# A nanobody interface with the histidine triad nucleotide-binding protein of Entamoeba histolytica

The target is the histidine triad nucleotide-binding protein of Entamoeba histolytica.

Target sequence: MADSCIFCKIAQKQIPSTIVYEDDEIFAFKDINPIAPIHILVIPKQHIASLNEITEENEAFIGKVLYKVSLIGKKECPEGYRVVNNIGEDAGQTVKHIHFHILGGKKLAWDKL

Starting nanobody, numbered sequentially rather than by an antibody scheme: QVQLQESGGGLVQAGGSLRLSCTTSGFTFRPAIESWFRQAPGEEREFVGAIRTANDRTDYADSVKGRFTISRDNAKNTFYLQMNSLKTEDTAVYYCARFTSGARLDWYSVWGQGTQVTVSS

All structures and effects described here come from computation, not from experiment.

## CDR3 and the target around D31 and T94

The first mutant combines D59->M in the binder's CDR2 with S101->Y and D106->N in CDR3. Its predicted affinity is greatly diminished versus the parent, meaning the best design so far, here the starting nanobody. In the parent, D59 rests against target P16, S101 hydrogen-bonds to target D31 and N33, and D106 hydrogen-bonds to target H99. The mutant cannot be placed reliably on the target, so its contacts are unknown. A tyrosine may be too large for the serine's polar niche, but the three replacements cannot be judged separately.

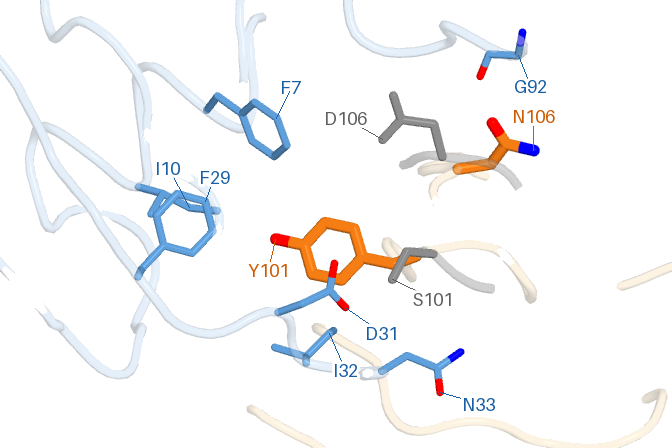
S101->Y and D106->N with target residues including D31, I32 and N33, showing old side chains in gray, new ones in orange and the target's residues in blue. Each close-up shows one of several predicted models, with close polar atoms joined by dashes; some don't hold up in repeat predictions, and the text doesn't count them.

Should D106->L be made alone, recognition of the target will probably deteriorate, according to the prediction. The aspartate's hydrogen bond to target H99 disappears, and the leucine lies against target G92 and T94 instead. New contacts elsewhere, such as binder I33 with target I32 and binder F37 with target K9, apparently do not make up the difference in this background. The parent is kept.

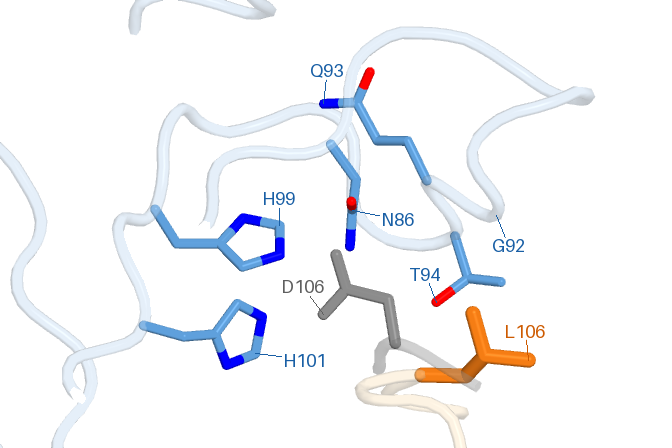
D106->L with target N86, G92, Q93, T94, H99 and H101.

The predicted affinity of the R57->F, T100->F and S101->L mutant sinks far below the parent's. Binder R57 originally touches target P16, while T100 hydrogen-bonds to target N33 and S101 to target D31. No dependable binding arrangement emerges for the mutant, and it is set aside. Like the first mutant, it puts a bulky residue at binder position 101, which suggests that this part of CDR3 needs small polar side chains, although neither mutant isolates the effect.

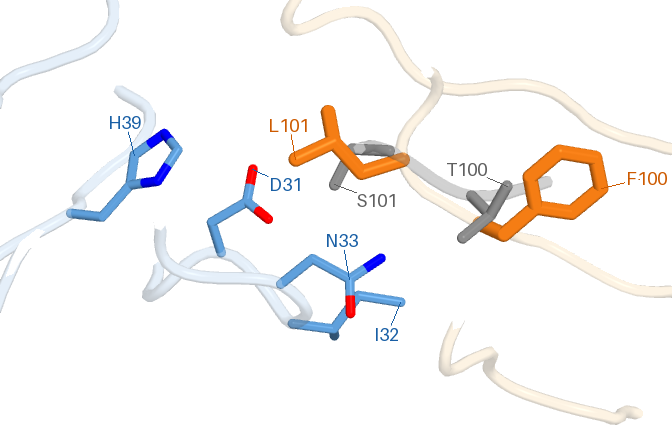
S101->L and T100->F with target D31, I32, N33 and H39.

With T100->S, predicted affinity is retained at about the parent's level. Serine lacks threonine's methyl group but keeps the hydroxyl, and the hydrogen bond to target N33 survives. Nearby packing shifts, with binder I33 leaving target I15 and meeting target I32. The methyl therefore seems dispensable, but removing it brings no clear gain, and T100 stays.

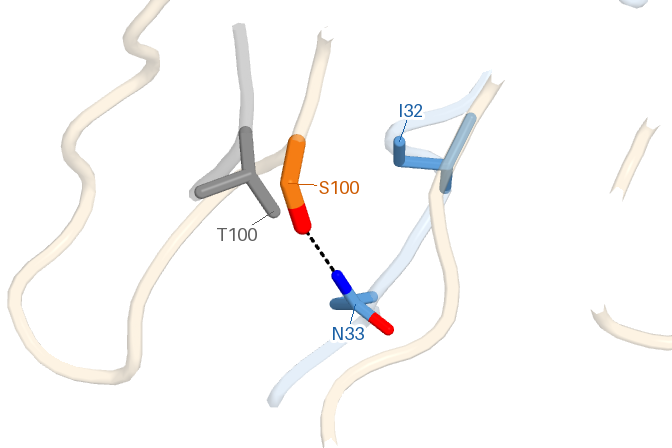
T100->S with target I32 and N33.

Should D59->V, T100->V and W107->V be made together, modelled recognition will probably weaken. Binder W107 lies among target F7, I10, F29, I32 and L41 and hydrogen-bonds to target D31, a setting suited to a broad nonpolar ring bearing an NH donor. V107 keeps target F7 and backbone bonding to T94, and reaches V95 and H99, but gives up the rest. Binder V100, which has no hydroxyl, only grazes target N33, and position 59 moves from target P16 to Q14 and I15.

New backbone hydrogen bonds join binder F47 to target D3 and binder L105 to target N86. The losses at positions 100 and 107 plausibly outweigh them, and none of the replacements is carried forward.

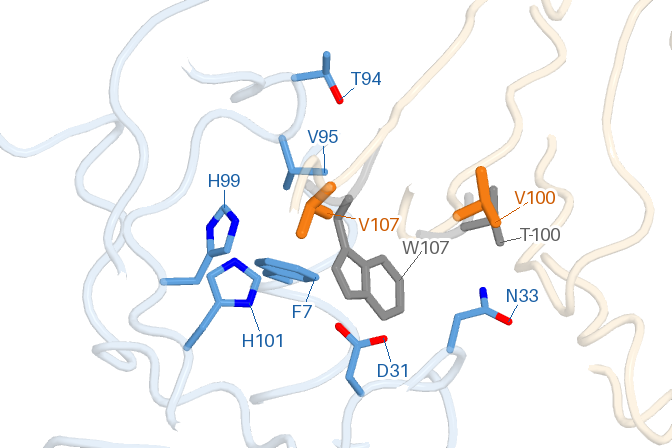
W107->V and T100->V with target residues including F7, D31, N33, T94 and V95.

## CDR1, its neighboring loops and target I32

The predicted affinity of the P31->N, R57->Q and L105->G mutant rises above the parent's. Binder P31 touches target N33 and bonds to it through the backbone. N31 keeps that bond, lies against target I32 and adds a hydrogen bond to the I32 backbone, which a proline side chain cannot make. Binder R30 also comes into contact with target N33.

Binder Q57 loses the arginine's contact with target P16, and G105 brushes target D31, H39 and H101, whereas the leucine has no lasting partner. The new bond from N31 is an attractive explanation, although this mutant does not separate it from the other changes. All three replacements enter the new parent.

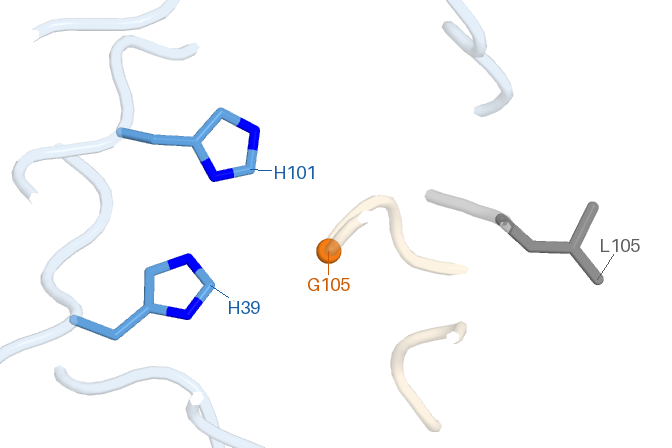
L105->G with target H39 and H101, the old binder superimposed on the new pose.

With N31->W, F99->G, A103->V and Y108->V, predicted affinity is sharply diminished versus this parent. The replacements remove the binder amide that bonds to target I32 and the phenyl ring that covers target I6 and I15. Binder A103 and Y108 have only glancing contacts in the parent, with target I35 and I6 respectively. The mutant's position on the target is too uncertain to interpret, but losing a polar anchor and a hydrophobic one together is a reasonable cause. The parent stands.

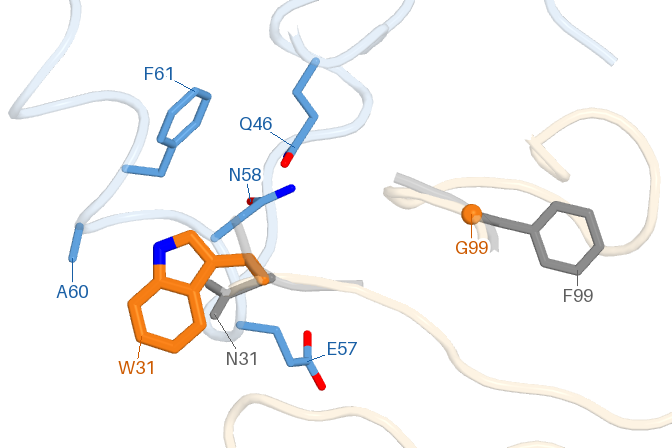
N31->W and F99->G with target Q46, E57, N58, A60 and F61, the old binder superimposed on the new pose.

Should N31->P, R52->L and S109->P be made, recognition is predicted to deteriorate. Proline at binder position 31 forfeits the bond to the backbone of target I32. Binder R52, which in this parent hydrogen-bonds to target S17 and T18, becomes a leucine resting on target P16, and position 109 shifts from target I6 to T94. The result fits a useful role for N31 but says little about either accompanying replacement alone. The set is not adopted.

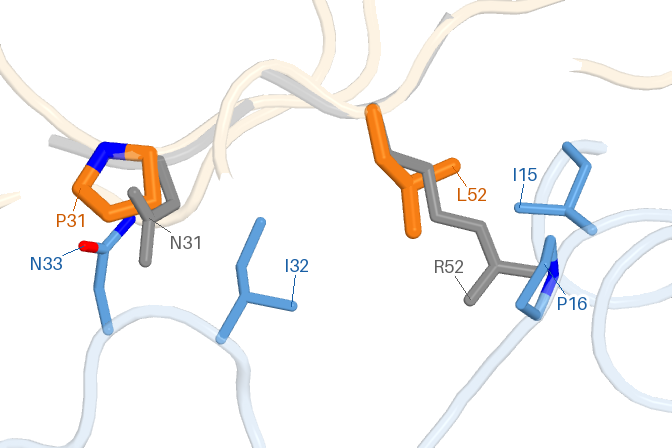
R52->L and N31->P with target I15, P16, I32 and N33, the old binder superimposed on the new pose.

The A32->Y mutant's computed affinity probably sinks below the parent's. Despite its size, the tyrosine only skims target I32, as the alanine does. Meanwhile target N33 loses its contact with binder R30 and a hydrogen bond from binder S101, and target P16 loses binder D59. Although binder A50 and D106 pick up some packing, the ring seems to disturb its surroundings without gaining a hold of its own. The parent keeps A32.

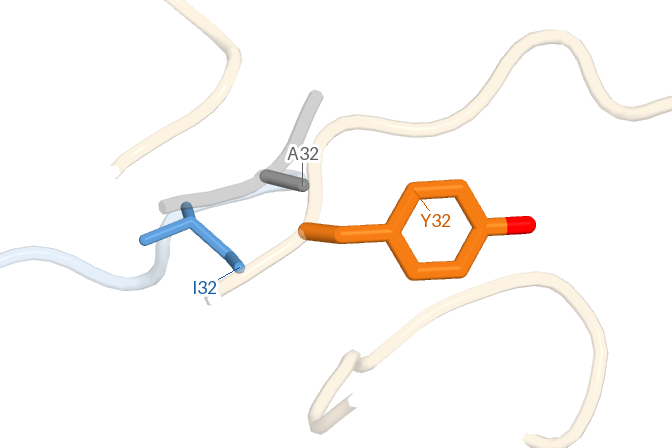
A32->Y with target I32.

With R30->T, R52->V, D59->L and G105->L, predicted affinity stays about level with the parent's. Binder T30 touches target N33 as the arginine does. V52 exchanges hydrogen bonds to target S17 and T18 for contact with P16, while L59 moves from target P16 to Q14 and I15. Binder position 105 remains at the margin of the interface. Nonpolar packing may be offsetting the lost polar contacts, and the parent is unchanged.

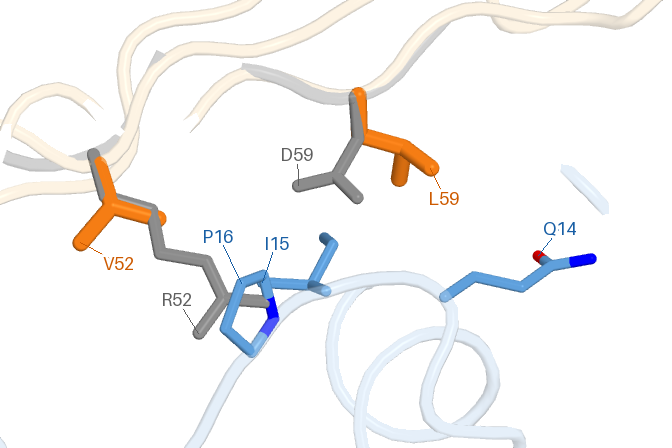
R52->V and D59->L with target Q14, I15 and P16, the old binder superimposed on the new pose.

Should I33->F, F99->I and Y108->L be made, modelled recognition will probably decline. In the parent, I33 lies against target I15 and P16, and F99 spans target I6 and I15. In the mutant, F33 turns to target I32, I99 reaches only target I6, and L108 makes only faint contacts. Both 33 and 99 thus let go of target I15, which suggests that shape matters on this patch even when hydrophobic character is conserved. These replacements are dropped.

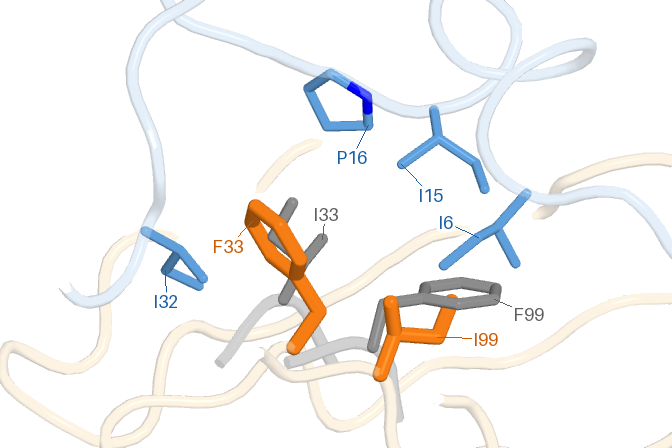
I33->F and F99->I with target I6, I15, P16 and I32.

The N31->Q mutant's predicted affinity falls below the parent's. Glutamine offers the same amide one methylene farther out. The binder's backbone bond to target N33 remains, but the hydrogen bond and packing with target I32 vanish, as does the contact between binder R30 and target N33. New bonds from binder S101 and R104 to the target backbone do not appear to compensate. This single replacement is the most direct evidence that asparagine's reach suits the site, and N31 is kept.

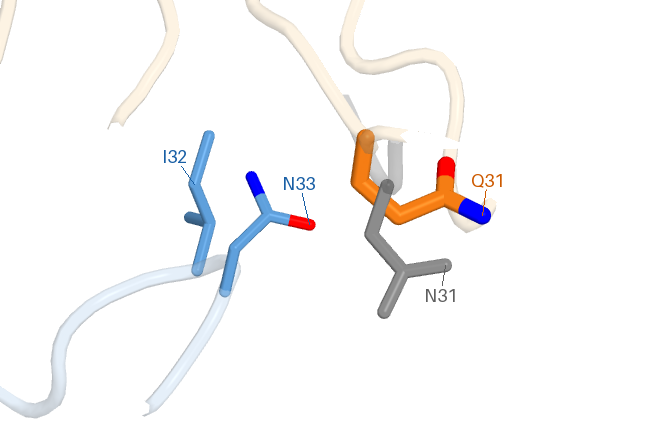
N31->Q with target I32 and N33.

## CDR2 at target Q14 to P16, and CDR3 near target G92

With A32->S, D59->T, R104->G and D106->L, predicted affinity is improved over the parent. Where binder D59 only touches target P16, T59 lies along Q14, I15 and P16 and hydrogen-bonds to the Q14 backbone. Threonine's hydroxyl and methyl are a plausible match for this mix of exposed backbone and nonpolar side chains. Binder S32 and G104 scarcely meet the target, while N31 gains a hydrogen bond to target N33.

Binder L106 gives up the aspartate's bonds to target T94 and H99 and settles against G92. Because D106->L alone is probably unfavorable in the starting design, the gain may come from its companions or from the changed background. All four replacements are carried forward.

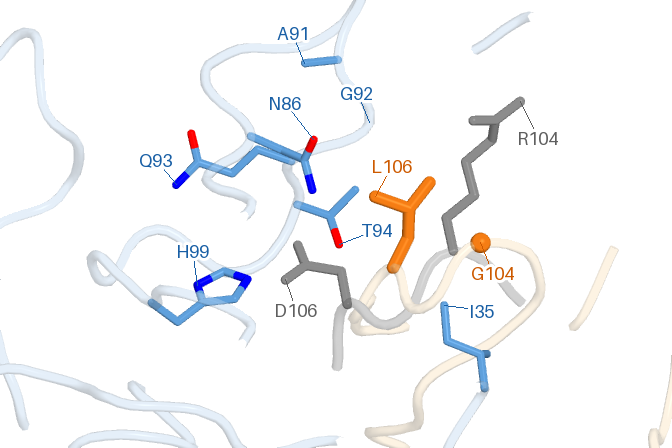
D106->L and R104->G with target residues including I35, G92, T94 and H99.

Should R52->L be made on this parent, recognition is predicted to improve. The arginine's hydrogen bond to the backbone of target P16 gives way to leucine packing against that proline. A compact nonpolar side chain may suit the proline ring better than a long, charged one that is costly to strip of water. The gain comes even though binder N31 loses its side-chain bond to target N33 and binder E46 approaches the like charge of target D3.

The same replacement belongs to the earlier, unfavorable mutant with N31->P and S109->P, so a poor combination can conceal a change that helps in another setting. L52 joins the parent.

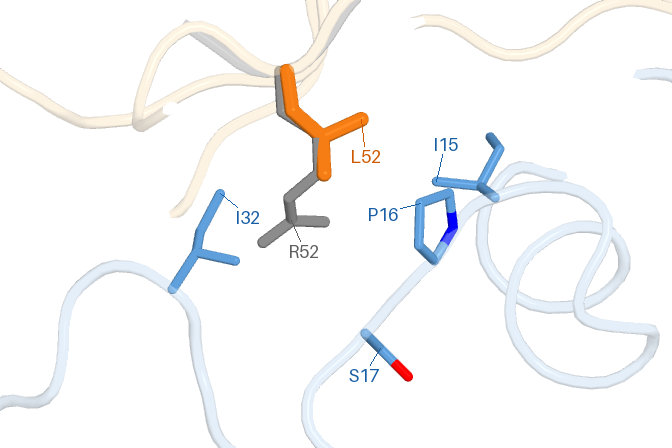
R52->L with target I15, P16, S17 and I32.

The mutant with Q57->R, T59->D and L106->D restores three starting residues, and its predicted affinity sinks far below the parent's. Binder position 57 touches target P16 either way. D59 keeps contact with target Q14 but loses the threonine's hydrogen bonds to it and its packing with I15 and P16. Binder D106 leaves target G92 and hydrogen-bonds to target N86, H99 and H101, so new hydrogen bonds do not by themselves make a better design. The poorer fit at position 59 and the cost of burying charge may both contribute. The parent is retained.

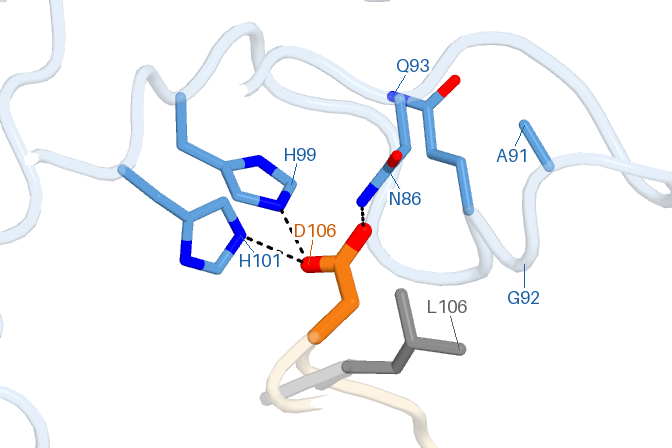
L106->D with target N86, A91, G92, Q93, H99 and H101.

## The interface as a whole

The best design overall carries P31->N, A32->S, R52->L, R57->Q, D59->T, R104->G, L105->G and D106->L. It is predicted to bind far better than the starting nanobody, with a confidently modelled interface.

Final sequence: QVQLQESGGGLVQAGGSLRLSCTTSGFTFRNSIESWFRQAPGEEREFVGAILTANDQTTYADSVKGRFTISRDNAKNTFYLQMNSLKTEDTAVYYCARFTSGAGGLWYSVWGQGTQVTVSS

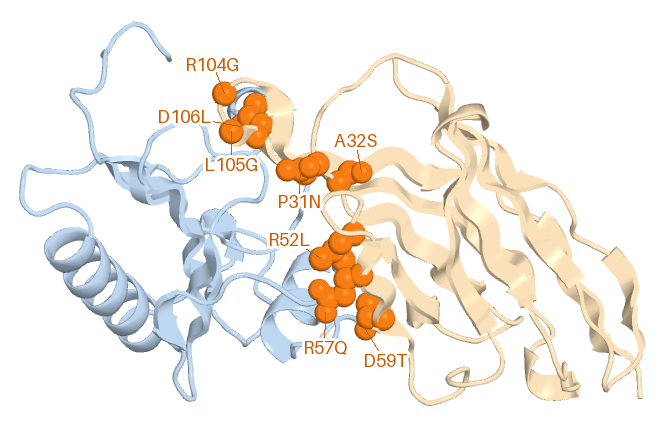
The whole final complex, with the target in pale blue, the binder in pale orange and the side chains that differ from the start as orange spheres.

Along the target's D31 to N33 loop, the predictions favor short polar side chains on the binder: asparagine at 31 to reach the backbone of target I32, threonine or serine at 100, and serine at 101. Along target Q14 to P16, they favor leucine at binder position 52 and, on evidence from combined replacements, threonine at 59.

The favored designs also keep the binder's hydrophobic contacts. W107 sits against target F7, I32 and L41 while bonding to D31, and I33, F99 and framework F47 together cover target I6 and I15. Leucine at binder position 106 appears to depend on context, and S32, Q57, G104 and G105 have no separately demonstrated benefit.

The predictions argue against lengthening the amide at binder position 31, and probably against a large ring at 32. Less directly, since the evidence comes from combined replacements, they discourage bulky residues at 100 and 101, shrinking F99 or W107, and restoring the charged residues at 57, 59 and 106 together.